# Side chains at the interface of a SecB minibinder

The target is the protein-export chaperone SecB from Exiguobacterium.

Target sequence: MKKLKFGRYRVEQLTFNQEDDFYDEESIKISMGSHVELIDEESAVVSIICGLESEDEKFNLFIRVSGEFLVEDDDSTENITGITNEMLLRRNSISILFPYVRSAVSQVTSIGYNAPIVLPPINVLEFIDKSKEEEPEK

Starting binder sequence: DLERIRELVRELRNAQTDEERIRILEELIEAARPKIAGIFGPESHVEAYYEAKGALRLARKRVAAQ

Predicted complex (target, then binder):
Amino acid sequence: MKKLKFGRYRVEQLTFNQEDDFYDEESIKISMGSHVELIDEESAVVSIICGLESEDEKFNLFIRVSGEFLVEDDDSTENITGITNEMLLRRNSISILFPYVRSAVSQVTSIGYNAPIVLPPINVLEFIDKSKEEEPEK
Amino acid sequence: DLERIRELVRELRNAQTDEERIRILEELIEAARPKIAGIFGPESHVEAYYEAKGALRLARKRVAAQ
């Protein structure tokens, strides 16, 4: 049976700016993207980036979080699910890493006067699909 | 369009003045903006958008300070 092991994660980049002036928390715009860099058939480095900005531009945050993932195959049991390494590395990795991004954003934004910002639940397949960089049109 | 973004990044690296950087950064922001639909977008566009916004803020501060 294949299972996805989550190694360590790191915050690769964090920029947080908030002016002393008033800003409108309800106007926060969120943008997100992800990338999976396959190292080999059993491992990947997965990254999620997230940007937040208020409408009046007095608040902005950008964060890049990466995580290391490894597929382990327990050869003591048969693979009855048909799950592939690529499925685990490209899809399940995002589901595992995203809560860490959510937690990081909440922690950083909790420093100010206002309530921390909590990233909304996401549709992982939509996120992966919308994160594609290029479309081969042949 | 990722190719447009890559072009603008190259132009930015060759810019000689902050006024030139500001113009390029404004174009880069607009080039990246249409690809961010809802809250998801291509990693390159999201990154370019937010990095350009940050750089633009700094460049405008430098120009205002002389």
């Amino acid at each position: 049976m294949k299972k996805l092991k989550f190694g360590r994660y790191r915050v690769e980049q964090l920029t947080f700016n908030q002016e002393d002036d008033f800003y409108d928390e309800e106007s926060i715009k969120i943008s997100m993207g992800s990338h999976v860099e396959l190292i080999d058939e059993e491992s990947a480095v997965v990254s999620i980036i997230c940007g937040l900005e208020s409408e009046d531009e007095k608040f902005n945050l950008f964060i890049r979080v990466s995580g290391e993932f490894l597929v382990e195959d327990d050869d003591s049991t048969e693979n009855i699910t048909g799950i592939t390494n690529e499925m685990l590395l490209r899809r399940n990795s995002i589901s595992i890493l995203f809560p860490y991004v959510r937690s990081a954003v909440s922690q950083v934004t909790s420093i100010g006067y206002n309530a921390p910002i909590v990233l909304p639940p996401i549709n992982v397949l939509e996120f992966i699909d919308k994160s594609k960089e290029e479309e081969p049109e042949k | 369009d990722l190719e447009r973004i890559r072009e603008l990044v190259r132009e930015l690296r060759n810019a000689q003045t902050d006024e030139e950087r500001i113009r390029i950064l404004e174009e880069l922001i607009e080039a990246a903006r249409p690809k961010i639909a809802g809250i998801f977008g291509p990693e390159s566009h999201v990154e370019a958008y937010y990095e350009a916004k940050g750089a633009l803020r700094l460049a405008r501060k430098r120009v205002a300070a002389q």

All structures and outcomes here are computed predictions rather than measurements, and real binding may differ.

## Helix 3 and the loop before it

Round 1 makes Y50F, in the binder's helix 3, and the predicted hold on the target is stronger. The tyrosine hydrogen-bonds to target S31 and the G51 backbone while resting against S31, G51, L52 and F62. Phenylalanine gives up those bonds, keeps the packing and adds target E53; binder E43 also loses a hydrogen bond to target S47. The ring seems to matter more than the hydroxyl, whose bonds may not repay the cost of leaving water. This variant becomes the current lead.

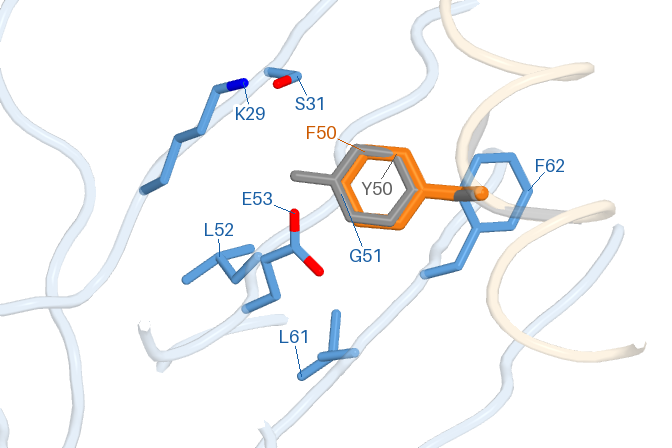
Y50F near target S31, G51, L52, E53 and F62, with the old side chain gray, the new one orange and target residues blue. Dashes in these pictures mark polar contacts in a single prediction; the description keeps to bonds found in a majority of the models.

Round 2 swaps in F40W, which is expected to leave a far weaker binder. From the binder's loop, F40 nestles against target I122, E126, F127 and K130. With tryptophan, no reliable bound arrangement emerges. The double ring may be too large for the site, and F40 stays.

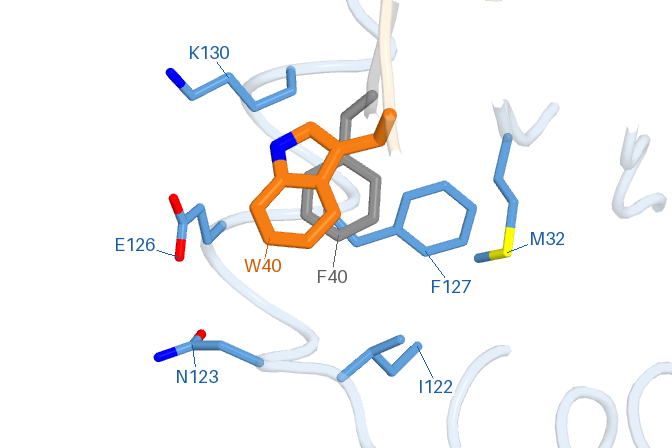
F40W beside target I122, E126, F127 and K130.

Round 3 tries Y49H in helix 3, which should bind less tightly than the current lead. Tyrosine both lies against target E53 and hydrogen-bonds to it. Histidine only grazes that glutamate, probably because it is shorter. New packing between binder K53 and target E53 does not make up the difference, so Y49 is kept.

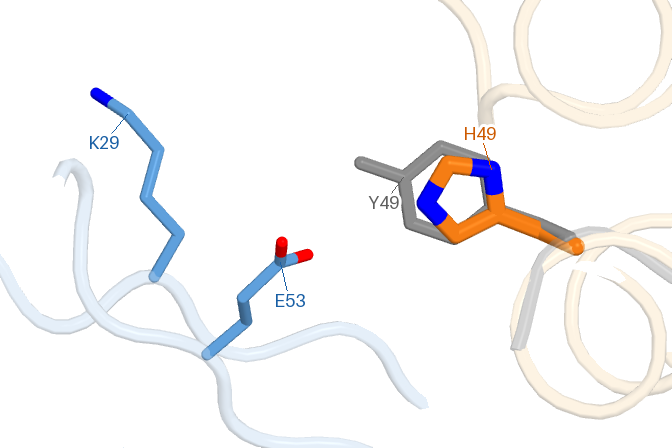
Y49H with target K29 and E53.

In round 4, predicted binding after F40M is worse than that of the current lead. Methionine meets the same target residues as phenylalanine, and binder E43 gains contact with target G33, so the list of partners does not explain the loss. A flexible chain may fill the site less well than a flat, rigid ring. The mutation is dropped.

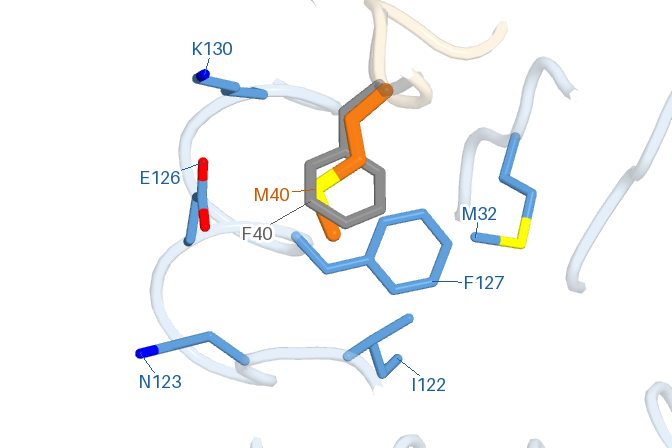
F40M among target I122, E126, F127 and K130.

Round 5 brings E43I to helix 3, and the modelled hold on the target is about unchanged. Glutamate lies against target H35 and I49 and forms a salt bridge with R64, but sits near the like charge of target E133. Isoleucine sheds both charge interactions, extends the packing to target G33 and S34, and makes a backbone hydrogen bond with S131. Binder K35 also pairs with target E134. Gains and losses appear to cancel, and the current lead retains E43.

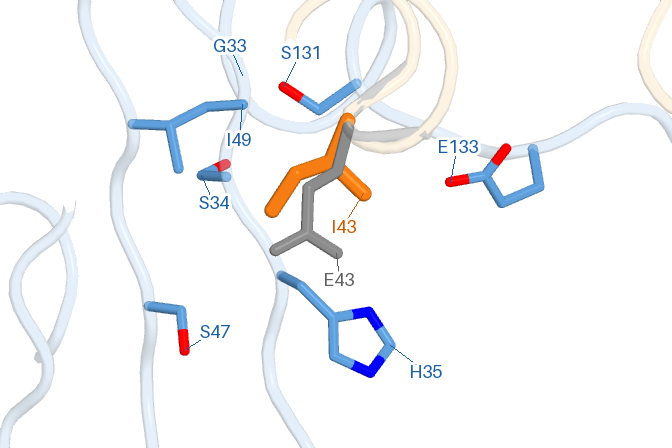
E43I near target G33, S34, H35, I49, S131 and E133.

Round 6 swaps in V46F, predicted to make a much weaker binder. Valine, on helix 3, fits against the target's strand residues S31, M32 and I49. The phenylalanine variant cannot be placed on the target with confidence, which suggests there is little spare room between helix and strands. V46 remains.

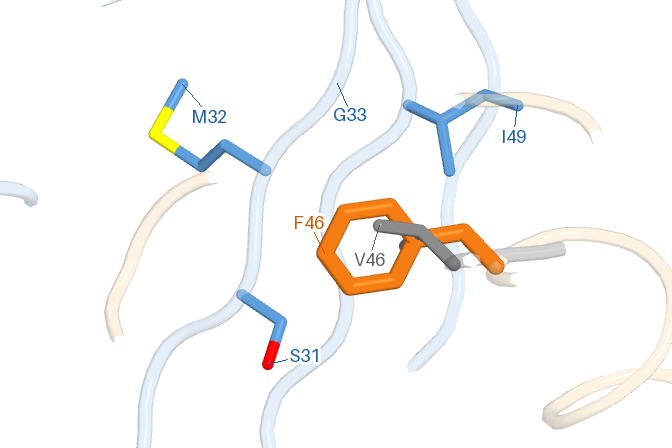
V46F facing target S31, M32 and I49.

Round 7 tests G41H in the loop, and this variant should bind less tightly than the current lead. The backbone hydrogen bond between position 41 and target M32 survives. Histidine now leans on target S31, while binder F50 loses its contact there, so the added side chain may disturb how helix 3 sits. New contacts from binder E43 to target S47 and from binder R57 to target N17 do not compensate, and glycine is kept.

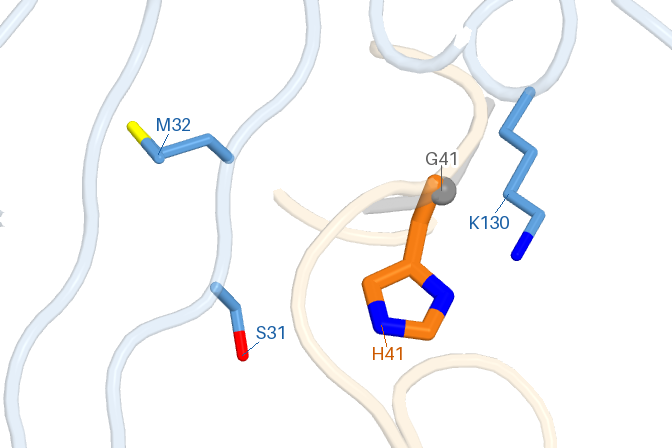
G41H with target S31, M32 and K130.

In round 8, computed binding after F40H is far worse than that of the current lead. Histidine still reaches target I122, E126, F127 and K130, so the contacts alone give no reason. Its ring is smaller and more polar than phenylalanine's, and burying its nitrogens against greasy surfaces is probably costly. F40 stays.

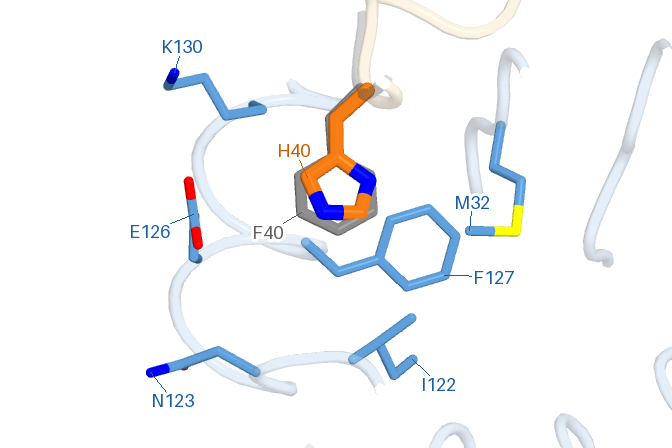
F40H beside target I122, E126, F127 and K130.

## The middle and far end of helix 3

Round 9 makes E47L, and the predicted hold on the target is weaker. Glutamate forms a salt bridge with target R64, whereas leucine settles against target F62. Binder E43 loses its own bridge to R64, although binder E51 gains a hydrogen bond to target Q13. Depriving the arginine of both acidic partners likely costs more than the new contacts return, and E47 is retained.

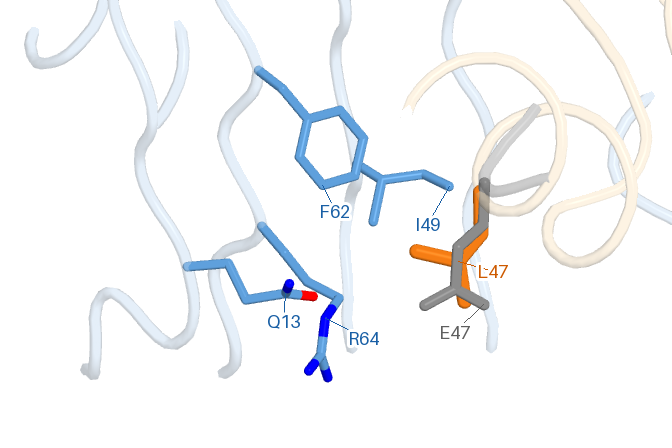
E47L near target Q13, F62 and R64.

Round 10 swaps in K53T, which is expected to weaken binding greatly. The long, positive lysine bridges to target E53 and E57. Short, neutral threonine hardly reaches E53 and pairs with neither. Although binder K35 gains a salt bridge with target E134, this acidic patch appears to need its own countercharge. The current lead keeps K53.

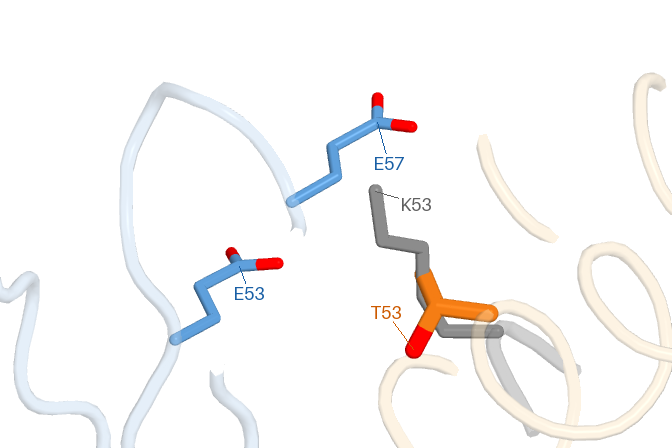
K53T with target E53 and E57.

Round 11 tries F50S, which should bind less tightly than the current lead. Of the ring's broad packing across the target strands, serine keeps only F62, and it adds a hydrogen bond to target E53. Binder Y49 lets go of that glutamate, and binder K53 trades its salt bridge there for simple contact. Binder K35 and I36 pick up target E134 and S31, respectively, without rescuing the variant. The ring may support its neighbours as well as cover the strands, and it stays.

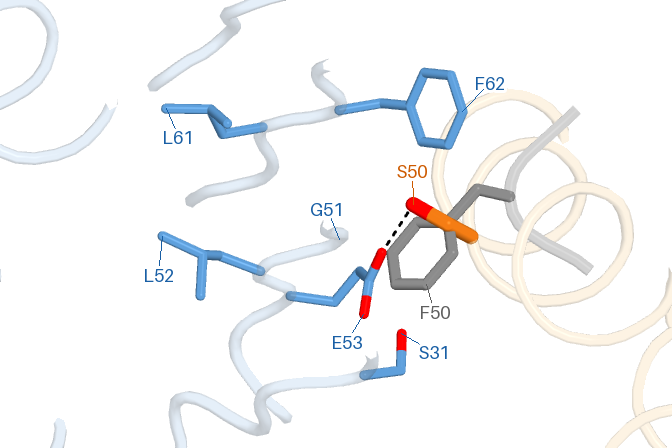
F50S over target S31, G51, L52, E53 and F62.

In round 12, predicted binding after R57F is better than that of the current lead. Arginine offers a hydrogen bond to target N60, whereas phenylalanine lies across target N17, Q18, E19 and K58. These residues are polar, but their side chains have carbon stretches on which a ring can rest, a plausible source of the gain. Binder E47 and E51 also come against target F62, and E51 hydrogen-bonds to target Q13. The current lead now carries Y50F and R57F.

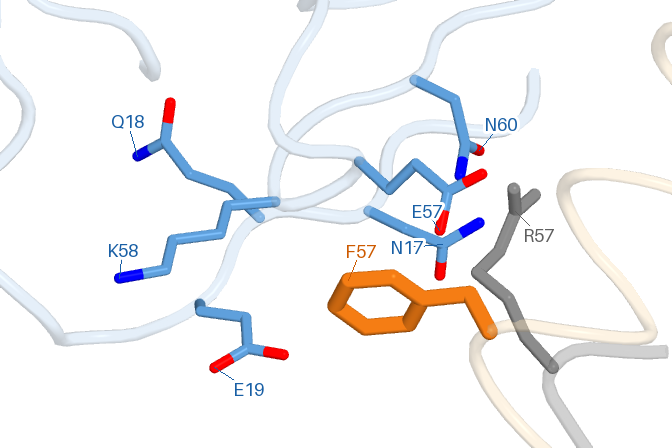
R57F near target N17, Q18, E19, K58 and N60.

## The loop and helix 2

Round 13 makes F40I, and the modelled hold on the target is far weaker. In the current lead, F40 is surrounded by target M32, I122, E126, F127 and K130. Isoleucine merely brushes M32, F127, K130 and S131, and binder I39 loses its packing on target M32. A shorter side chain that branches near the backbone seems unable to fill the site, so the mutation is dropped.

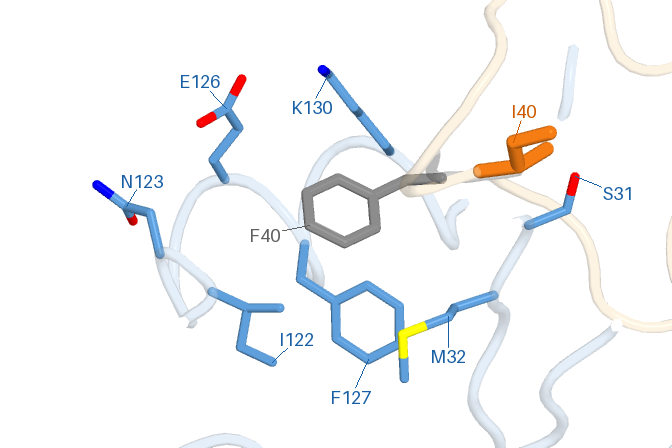
F40I among target M32, I122, F127 and K130.

Round 14 swaps in L25A, in helix 2, and is predicted to give a stronger binder. Neither leucine nor alanine makes lasting contact with the target. Elsewhere, binder I36 gains a backbone hydrogen bond to target K29, while binder E51 loses target Q13 and F62. These shifts do not clearly explain the gain, which may come indirectly from how the binder's helices settle together. L25A joins Y50F and R57F in the current lead.

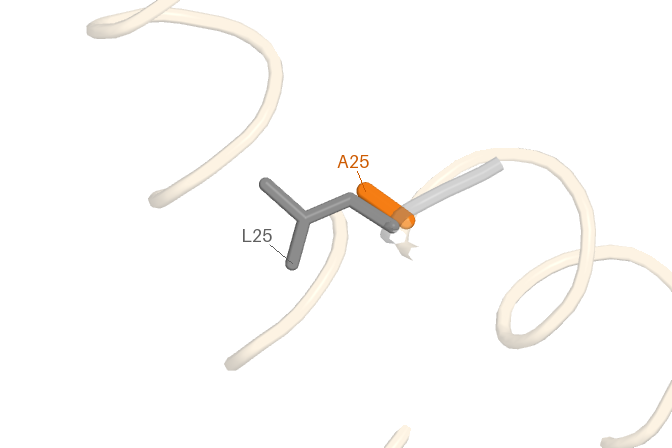
L25A, with no target residue close enough to be drawn.

Round 15 tests F40L, which should bind far less tightly than the current lead. Leucine keeps target M32, E126, F127 and K130 but misses I122. The backbone hydrogen bonds from binder I36 to target K29 and from binder E43 to target E133 disappear, despite new packing on target S34 and E133. Taken with the other replacements here, this suggests that the site selects for phenylalanine's shape as well as its nonpolar character. F40 is kept.

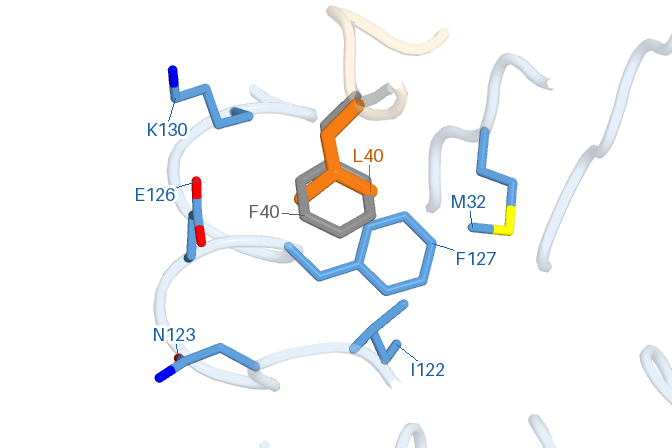
F40L beside target M32, I122, E126, F127 and K130.

## Helix 3 and the N-terminus

In round 16, computed binding after F50G is far worse than that of the current lead. Glycine removes the side chain that covers target S31, G51, L52, E53 and F62, and no dependable complex is predicted. It may also destabilize helix 3, which would fit a larger penalty than serine's. F50 remains.

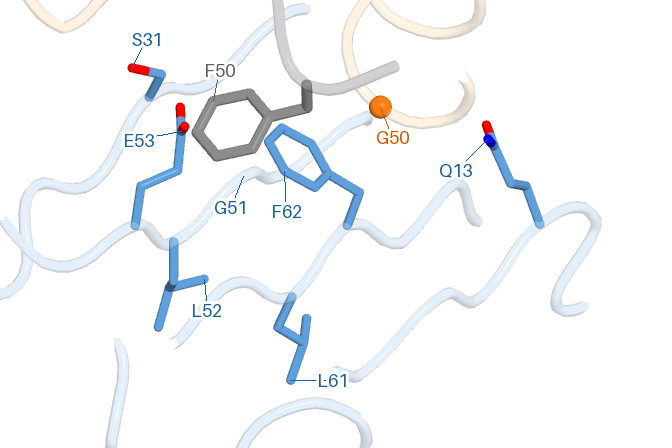
F50G over target S31, G51, L52, E53 and F62.

Round 17 makes V46Y, and the predicted hold on the target is much weaker. Tyrosine touches target S31, M32 and I49, just as valine does, but binder E43 loses its backbone hydrogen bond with target S131. As with V46F, a bulky ring probably crowds a closely fitted spot, and valine stays.

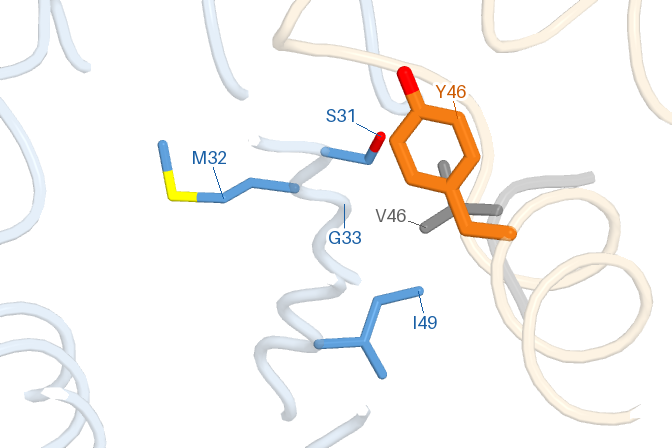
V46Y facing target S31, M32 and I49.

Round 18 swaps in H45Y, expected to leave about an equally good binder. Either side chain on helix 3 only skims target E133, and the loss of binder E43's backbone hydrogen bond to that residue has little apparent cost. Position 45 seems peripheral, and the current lead keeps histidine.

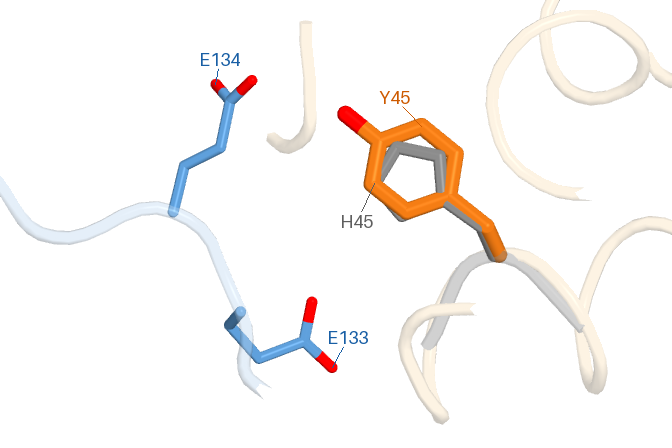
H45Y with target E133 and E134.

Round 19 tries D1S at the binder's N-terminus, which should bind about as well as the current lead. Aspartate sits near the like charge of target E134, while serine makes only glancing contact with it. Any relief from repulsion may be small, or offset by the lost backbone hydrogen bond between binder I36 and target K29. The mutation is not carried forward.

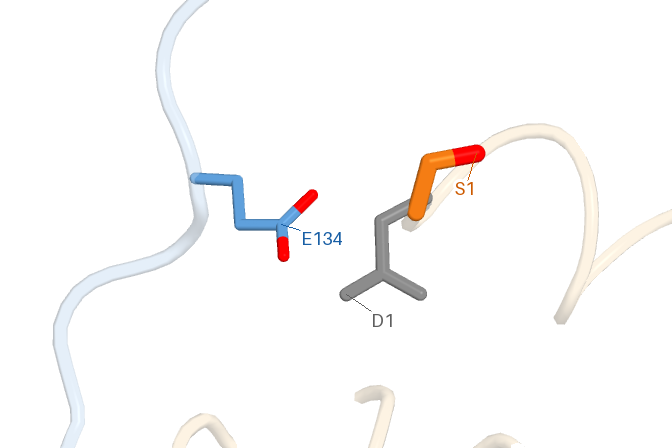
D1S near target E134.

## The whole interface

The best design of the series carries L25A, Y50F and R57F. It is predicted to bind far better than the starting design, and its interface is modelled with confidence.

Final binder sequence: DLERIRELVRELRNAQTDEERIRIAEELIEAARPKIAGIFGPESHVEAYFEAKGALFLARKRVAAQ

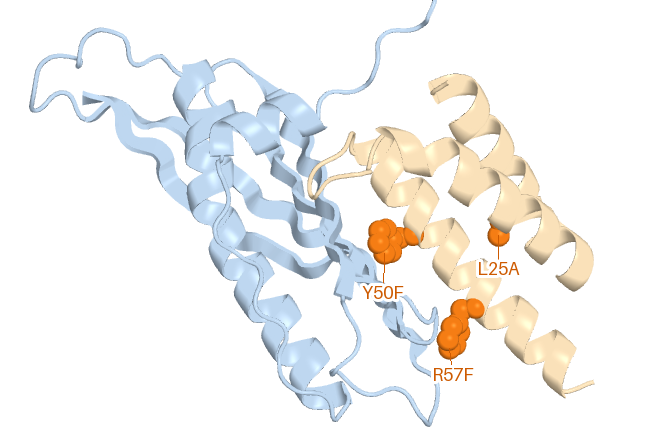
The final complex, with the target pale blue, the binder pale orange and the side chains of L25A, Y50F and R57F as orange spheres.

The predictions favor a binder with phenylalanines at three places: position 40 against target M32, I122 and F127, position 50 on the target strands around G51 and F62, and position 57 across target N17 to E19 and K58. Compact valine suits position 46, and glycine suits position 41, where the loop backbone pairs with target M32. Away from the interface, alanine is preferred to leucine at 25.

Around this packing, they favor matched polar partners: an acid at binder position 47 for target R64, tyrosine at 49 for target E53, and a long, positive side chain at 53 for target E53 and E57. Binder positions 1, 43 and 45 tolerate the one replacement tried at each.

The changes to avoid, by these predictions, are larger, more polar or non-aromatic residues at 40, bulky rings at 41 or 46, tiny residues at 50, a shorter side chain at 49, and loss of charge at 47 or 53.